# Interface mutations in an antibody Fv directed at a DUF465 protein

Target, a DUF465 domain-containing protein from Alphaproteobacteria: MDPQMIKRHLAQAEQHVAEGEKHLIRQRELIAKLERDGHDTKEATAFLEQLEEMQGMHVADRDRLKNELRNADRT

Starting Fv: VH: QVQLVQSGAEVKKPGASVKVSCKAFGYTFTSYFIHWVRQAPGQGLEWVGWINPLYDRTNYAQKFQGRVTMTRDTSISTAYMELSRLRSDDTAVYYCARKDSRNRALDIWGQGTMVTVSS VL: DIQMTQSPSSVSASVGDRVTIACRASESIGSYLNWYQQRPGKAPQLLIYAASNLQSGVPSRFSGSGSGTDFTLTINSLQPEDFATYYCQQGHSGPYTFGGGTKLEIK

Backbone model:
């Protein structure tokens, strides 16, 4: 894959990481509100775990593309 | 291939601590939660907790809260479980396992680490 | 905590038999029920996830069914390698509790 295509895919991956961080922040705020109000947090906590697992995949994709860009620049 | 390799068996006295390691191979360590599960001799499986290696975030079963600490070192793809103030009823095989978020199941297990607590 | 009740605790059966193992959750877990097989002296291995999906490499004689609170693992035409202990586990929400296990013994 040429360096310009790698850069475009990396920009997309970085956007997915940033969006995932926003989702995590919002979900943590929701859980904190539910706790303050004395409501059950079980479902919201389970969803937070899913969001964190998805974020792990986004970060791995970004890091893979960063490594591919470095390797393409060496040749 | 994808595998989890755990540290060797430990013999401890009551009141001591133990730290078990779990090294990941063949996959991106930070993309999957690591769960810890124990099994006393002749008994069933008991969930201890999980660590998210990406954020160093943990969740523990209430029974272990205050005695267990789960950590990781991402530079060597290794998770750790430390259990303190050991009692004889902590004698068990301790497993680490990877959770696959898509199927919500523990799809890869370490070989287990026997921890024996005896006077 | 979601309690997982597994029955029977043990069963004796012969090669070629059909065996059914039940698992009940104390509250609805949707379809997020996993089954594991543990052979003597070995780590557990995933058999079935999300109530009815076979893990890669698991023989088709294994099947799972159920949703909500009541779940079943069925083994058709038992083979010698199937004599092991089977555990259910809920994957819905933490703590991710296991059933008490069912030991399948040769008759």

The site was a helical surface rich in glutamates. Heavy- and light-chain residues are prefixed H: and L:, target residues have no prefix, and numbering is sequential along each chain. All structures and binding effects were computed, not measured.

In the starting model, H:F33 lay across E49, E52 and E53. H:K99 formed salt bridges with E49 and E53, and H:R57 with E52. H:W50 and L:Y96 hydrogen-bonded to E49, H:N52 to E52, and H:Y55 to E21. Each candidate was made from, and compared with, the best design so far, termed the incumbent.

## 1. H:L54I

H:L54, which rested against Q55 and V59 from CDR-H2, was changed to isoleucine. Predicted binding was reduced, and the starting design remained the incumbent. No reliable complex was obtained, but since the residues are isomers, branching nearer the backbone may have suited this loop poorly.

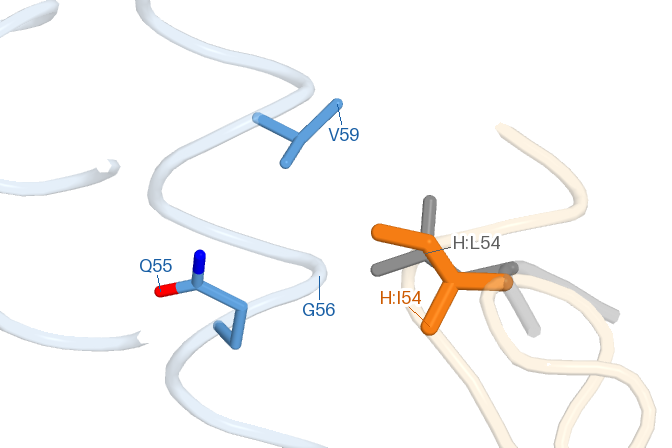
H:L54I beside Q55, G56 and V59, with the old side chain gray, the new one orange and target residues blue. In every panel, a dashed line is a polar contact in that particular model; a bond that most other predictions lack is treated as absent in the text.

## 2. L:S93Q

Glutamine replaced L:S93, a CDR-L3 residue in contact with K42. The candidate scored above the starting design and became the incumbent. The longer side chain only grazed K42, so the contacts did not explain the gain.

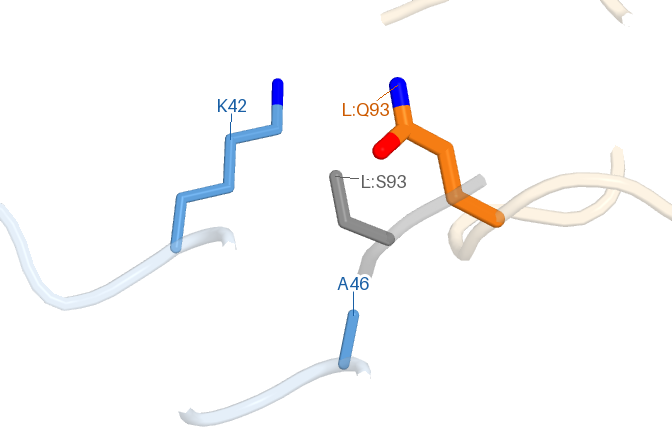
L:S93Q beside K42 and A46.

## 3. H:Y32E and H:R104L

H:Y32 in CDR-H1 had leaned on M57, while H:R104 in CDR-H3 had brushed Q50. Together, the mutations were predicted to be very harmful and were discarded. The Fv could not be placed with confidence. Both changes made it more negative, plausibly a liability against an acidic site, although their effects were not separated.

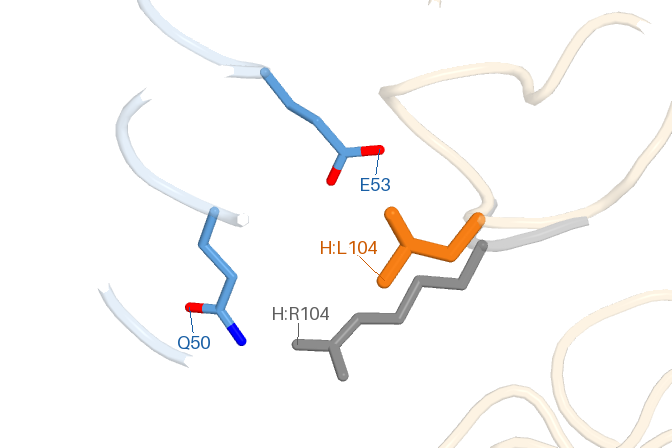
H:R104L, laid onto the earlier design's pose, near Q50 and E53.

## 4. H:T28S and L:Y96L

These mutations replaced H:T28 in CDR-H1, which touched A60, and L:Y96 in CDR-L3, which lay against E49 and hydrogen-bonded to it. The modelled interaction became much weaker, and the incumbent stood. H:S28 only skimmed A60 and D63, L:L96 made no lasting contact, and H:F33 lost its contact with E49. A loosened hold on E49 was the likely cause, though H:T28S may have contributed.

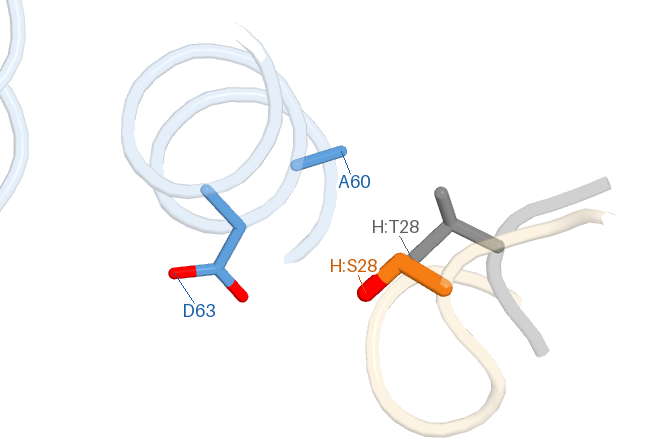
H:T28S beside A60 and D63.

## 5. H:S31Y and H:Y55N

H:S31 in CDR-H1 had hydrogen-bonded to the G56 backbone. H:Y55 in CDR-H2 had hydrogen-bonded to E21 while contacting L24, E52 and Q55. The candidate scored far below the incumbent and was dropped. Its binding geometry was uncertain. Tyrosine may have crowded the helix at G56, or asparagine may have been too small to replace the aromatic ring.

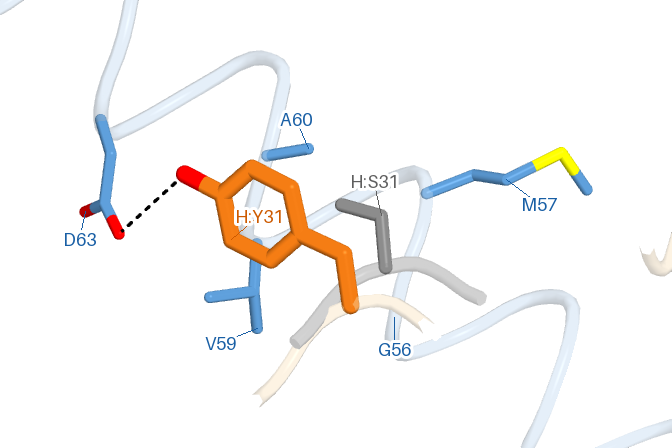
H:S31Y near G56, M57, V59, A60 and D63.

## 6. H:L54Q and L:Y96R

Glutamine replaced H:L54, then touching Q55, and arginine replaced L:Y96, a hydrogen-bond partner of E49. The pair was expected to hurt binding severely and was not kept. No dependable model emerged. Arginine could in principle pair with E49, but any such attraction apparently failed to offset the loss of the tyrosine, the leucine or both.

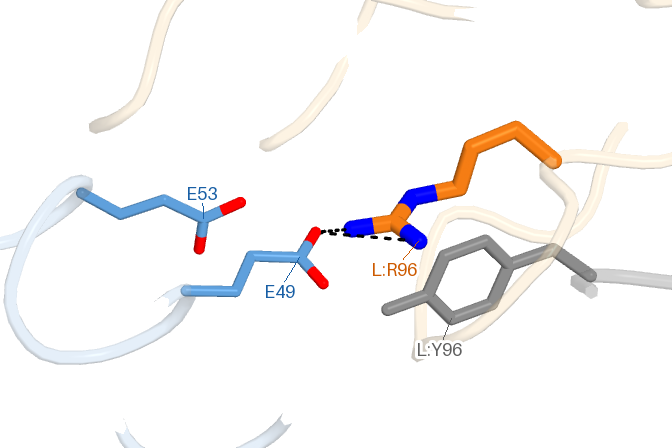
L:Y96R near E49 and E53.

## 7. H:S31I and H:Y55H

This candidate altered the serine bonded to the G56 backbone and the tyrosine spanning E21, L24, E52 and Q55. Predicted binding was greatly reduced, leaving the incumbent in place. The new contacts could not be assigned. Isoleucine lacks a hydroxyl and histidine has less reach than tyrosine, so either could have cost a hydrogen bond.

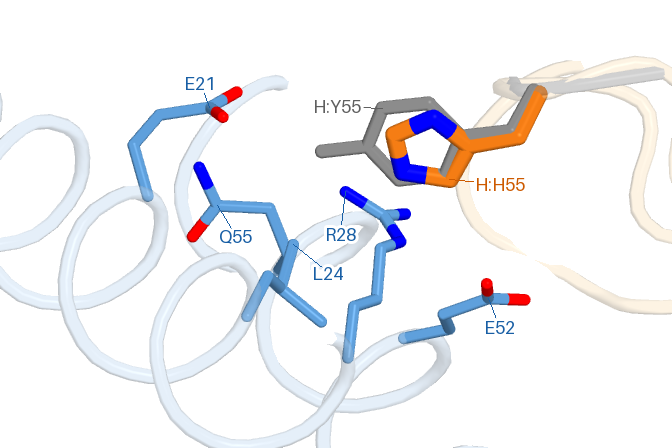
H:Y55H, laid onto the earlier design's pose, among E21, L24, R28, E52 and Q55.

## 8. H:Y32V

H:Y32, which contacted M57, was changed to valine. The mutation was predicted to be essentially harmless, but brought no clear gain and was not adopted. Valine made no persistent target contact, suggesting that the M57 contact was dispensable. By inference, candidate 3 had suffered from the introduced glutamate or from H:R104L, more than from losing this ring.

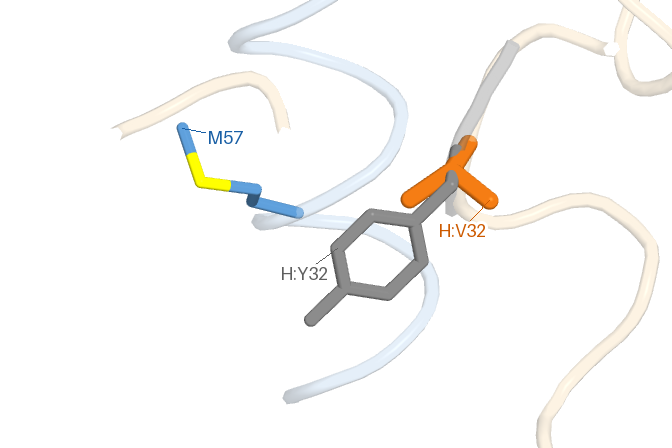
H:Y32V beside M57.

## 9. L:Y96I

Isoleucine replaced L:Y96, which both contacted and hydrogen-bonded to E49. This single change made the modelled interaction far weaker, and the incumbent was retained. Although the complex was poorly defined, the result isolated position 96. Together with the leucine and arginine variants, it suggested that E49 was best met here by an aromatic ring bearing a hydrogen-bond donor.

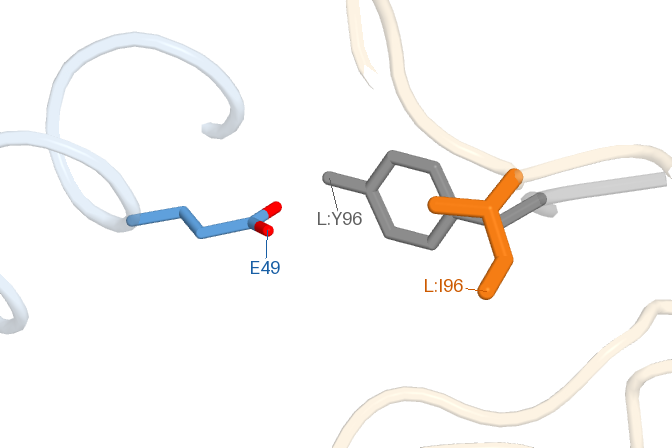
L:Y96I beside E49.

## 10. H:Y55K and L:Q93M

H:Y55 had bonded to E21 and covered L24, E52 and Q55, whereas L:Q93 had only just reached K42. The double mutant scored far below the incumbent and was set aside. It gave no trustworthy bound arrangement. Lysine complemented the nearby glutamates in charge but may have been a poor substitute for a broad ring; this candidate alone could not exclude an effect of methionine.

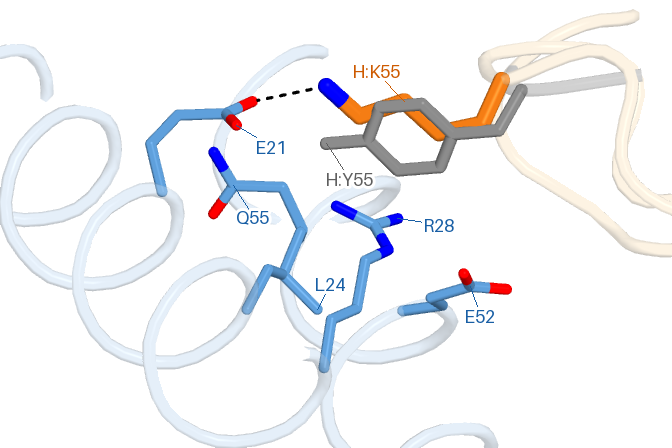
H:Y55K among E21, L24, R28, E52 and Q55.

## 11. H:S31R and H:L54H

Arginine replaced H:S31 at the G56 backbone, and histidine replaced H:L54 against Q55. The combination was predicted to be strongly harmful, and neither mutation was carried forward. The Fv's placement was unresolved. A bulky residue close to the helix backbone, or a polar ring in place of leucine, could each have disturbed the fit.

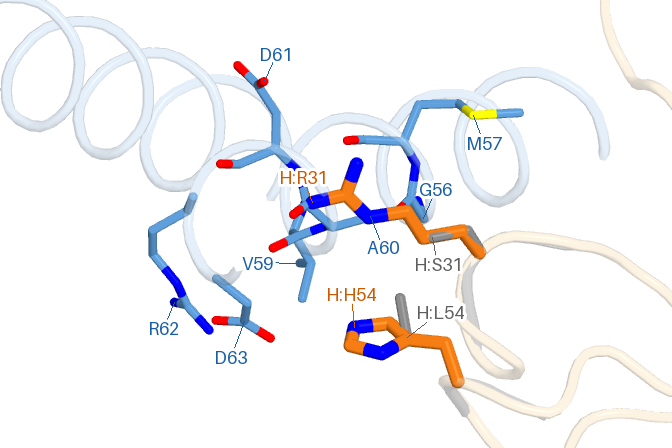
H:S31R and H:L54H, laid onto the earlier design's pose, near G56, M57 and V59 through D63.

## 12. H:N103T and L:Q93M

H:N103 in CDR-H3 had made no stable target contact, and L:Q93 had touched K42 only lightly. Predicted binding improved, and this candidate became the incumbent. H:T103 likewise had no regular partner, while L:M93 grazed K42 and A46. Methionine may have suited the alanine and the lysine's aliphatic stem, but such faint contacts could not assign credit to either mutation. Its acceptance here pointed to H:Y55K as the likelier problem in candidate 10.

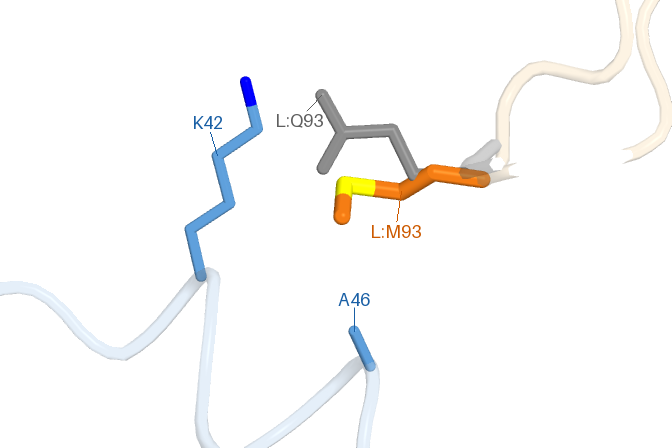
L:Q93M beside K42 and A46.

## 13. H:W50F and H:Y55W

Two CDR-H2 aromatics were changed: H:W50, which lay against E49, and H:Y55, which in this incumbent contacted L24, E52 and Q55. The modelled interaction weakened, and the incumbent was kept.

Both new rings retained those contacts, but their neighbours' interactions shifted. The H:N52 hydrogen bond to E52, the H:K99 salt bridge to E49 and the H:R57 contact with L48 disappeared. Meanwhile, H:L54 reached V59, L:H92 hydrogen-bonded to E43, and L:M93 touched E43. These peripheral gains apparently did not repay the losses at the central glutamates.

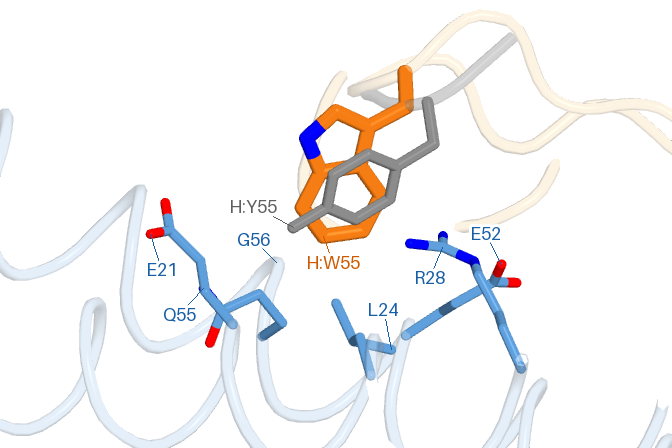
H:Y55W among E21, L24, R28, E52, Q55 and G56.

## 14. H:F33R and H:K99W

H:F33 in CDR-H1 had covered E49, E52 and E53, and H:K99 in CDR-H3 had formed salt bridges with E49 and E53. The mutations were expected to hurt binding greatly and were rejected. No credible complex was modelled. The pair still supplied an aromatic ring and a positive charge, which suggested that their exact shape and placement mattered.

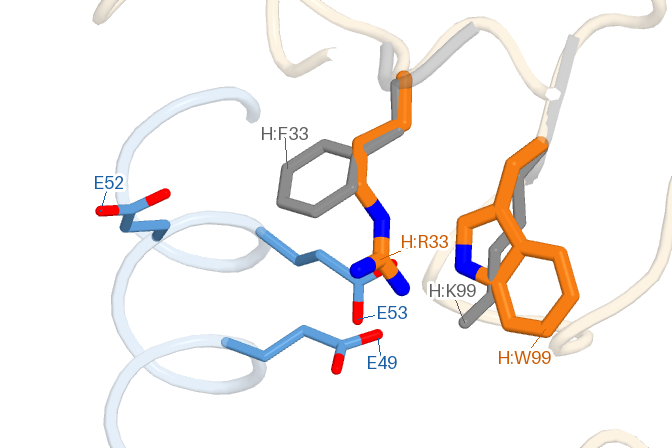
H:F33R and H:K99W, laid onto the earlier design's pose, near E49, E52 and E53.

## 15. H:Y32L and L:G94S

Leucine replaced H:Y32 in CDR-H1 and serine replaced L:G94 in CDR-L3; neither original residue consistently touched the target in this incumbent. The candidate scored above the incumbent and succeeded it. L:S94 formed a hydrogen bond to E49, H:L32 stayed unengaged, and H:S31 lost its bond to the G56 backbone. The added hydroxyl at E49 was a plausible source of the gain, although neither mutation was tested alone.

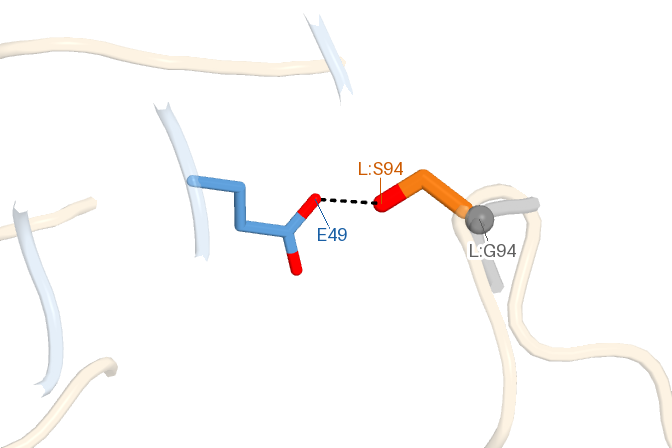
L:G94S beside E49.

## Final design and preferences of the site

Candidate 15 was the best design overall: VH: QVQLVQSGAEVKKPGASVKVSCKAFGYTFTSLFIHWVRQAPGQGLEWVGWINPLYDRTNYAQKFQGRVTMTRDTSISTAYMELSRLRSDDTAVYYCARKDSRTRALDIWGQGTMVTVSS VL: DIQMTQSPSSVSASVGDRVTIACRASESIGSYLNWYQQRPGKAPQLLIYAASNLQSGVPSRFSGSGSGTDFTLTINSLQPEDFATYYCQQGHMSPYTFGGGTKLEIK

It carried H:Y32L, H:N103T, L:S93M (by way of glutamine) and L:G94S. Its predicted binding was greatly improved over the starting Fv, and its interface was modelled with confidence.

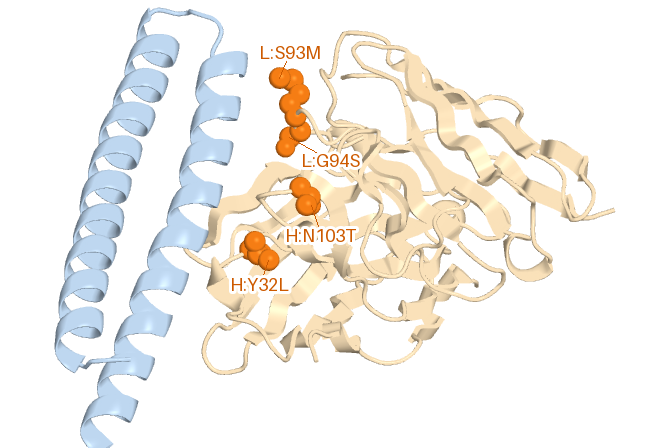
The final complex, with the target pale blue, the Fv pale orange and side chains that differ from the start shown as orange spheres.

The predictions favored a binder that surrounded E49, E52 and E53 with aromatic rings, positive charges and hydrogen-bond donors. H:F33 and H:W50 supplied flat surfaces, H:K99 and H:R57 supplied salt bridges, and the small H:S101 rested against E53. H:N52 bonded to E52, while L:Y96 and L:S94 bonded to E49. The evidence for an individual residue was clearest for tyrosine at L:96.

Beside this acidic core, the models preferred tyrosine at H:55, reaching E21 and covering L24, E52 and Q55, and leucine at H:54, against Q55 and V59. Every candidate altering either scored lower, although H:Y55 was never mutated alone. A small residue at H:31 also appeared safer, but that evidence came only from double mutants, and its hydrogen bond was absent from the final model.

Positions H:32, H:103 and L:93, with marginal or no contact, accepted the uncharged replacements tried, provided the core was left intact. The predictions argued against aliphatic residues at L:96 and, less directly, against making the Fv more negative, exchanging the central rings and charges, or gaining peripheral contacts at the expense of bonds to E49 and E52.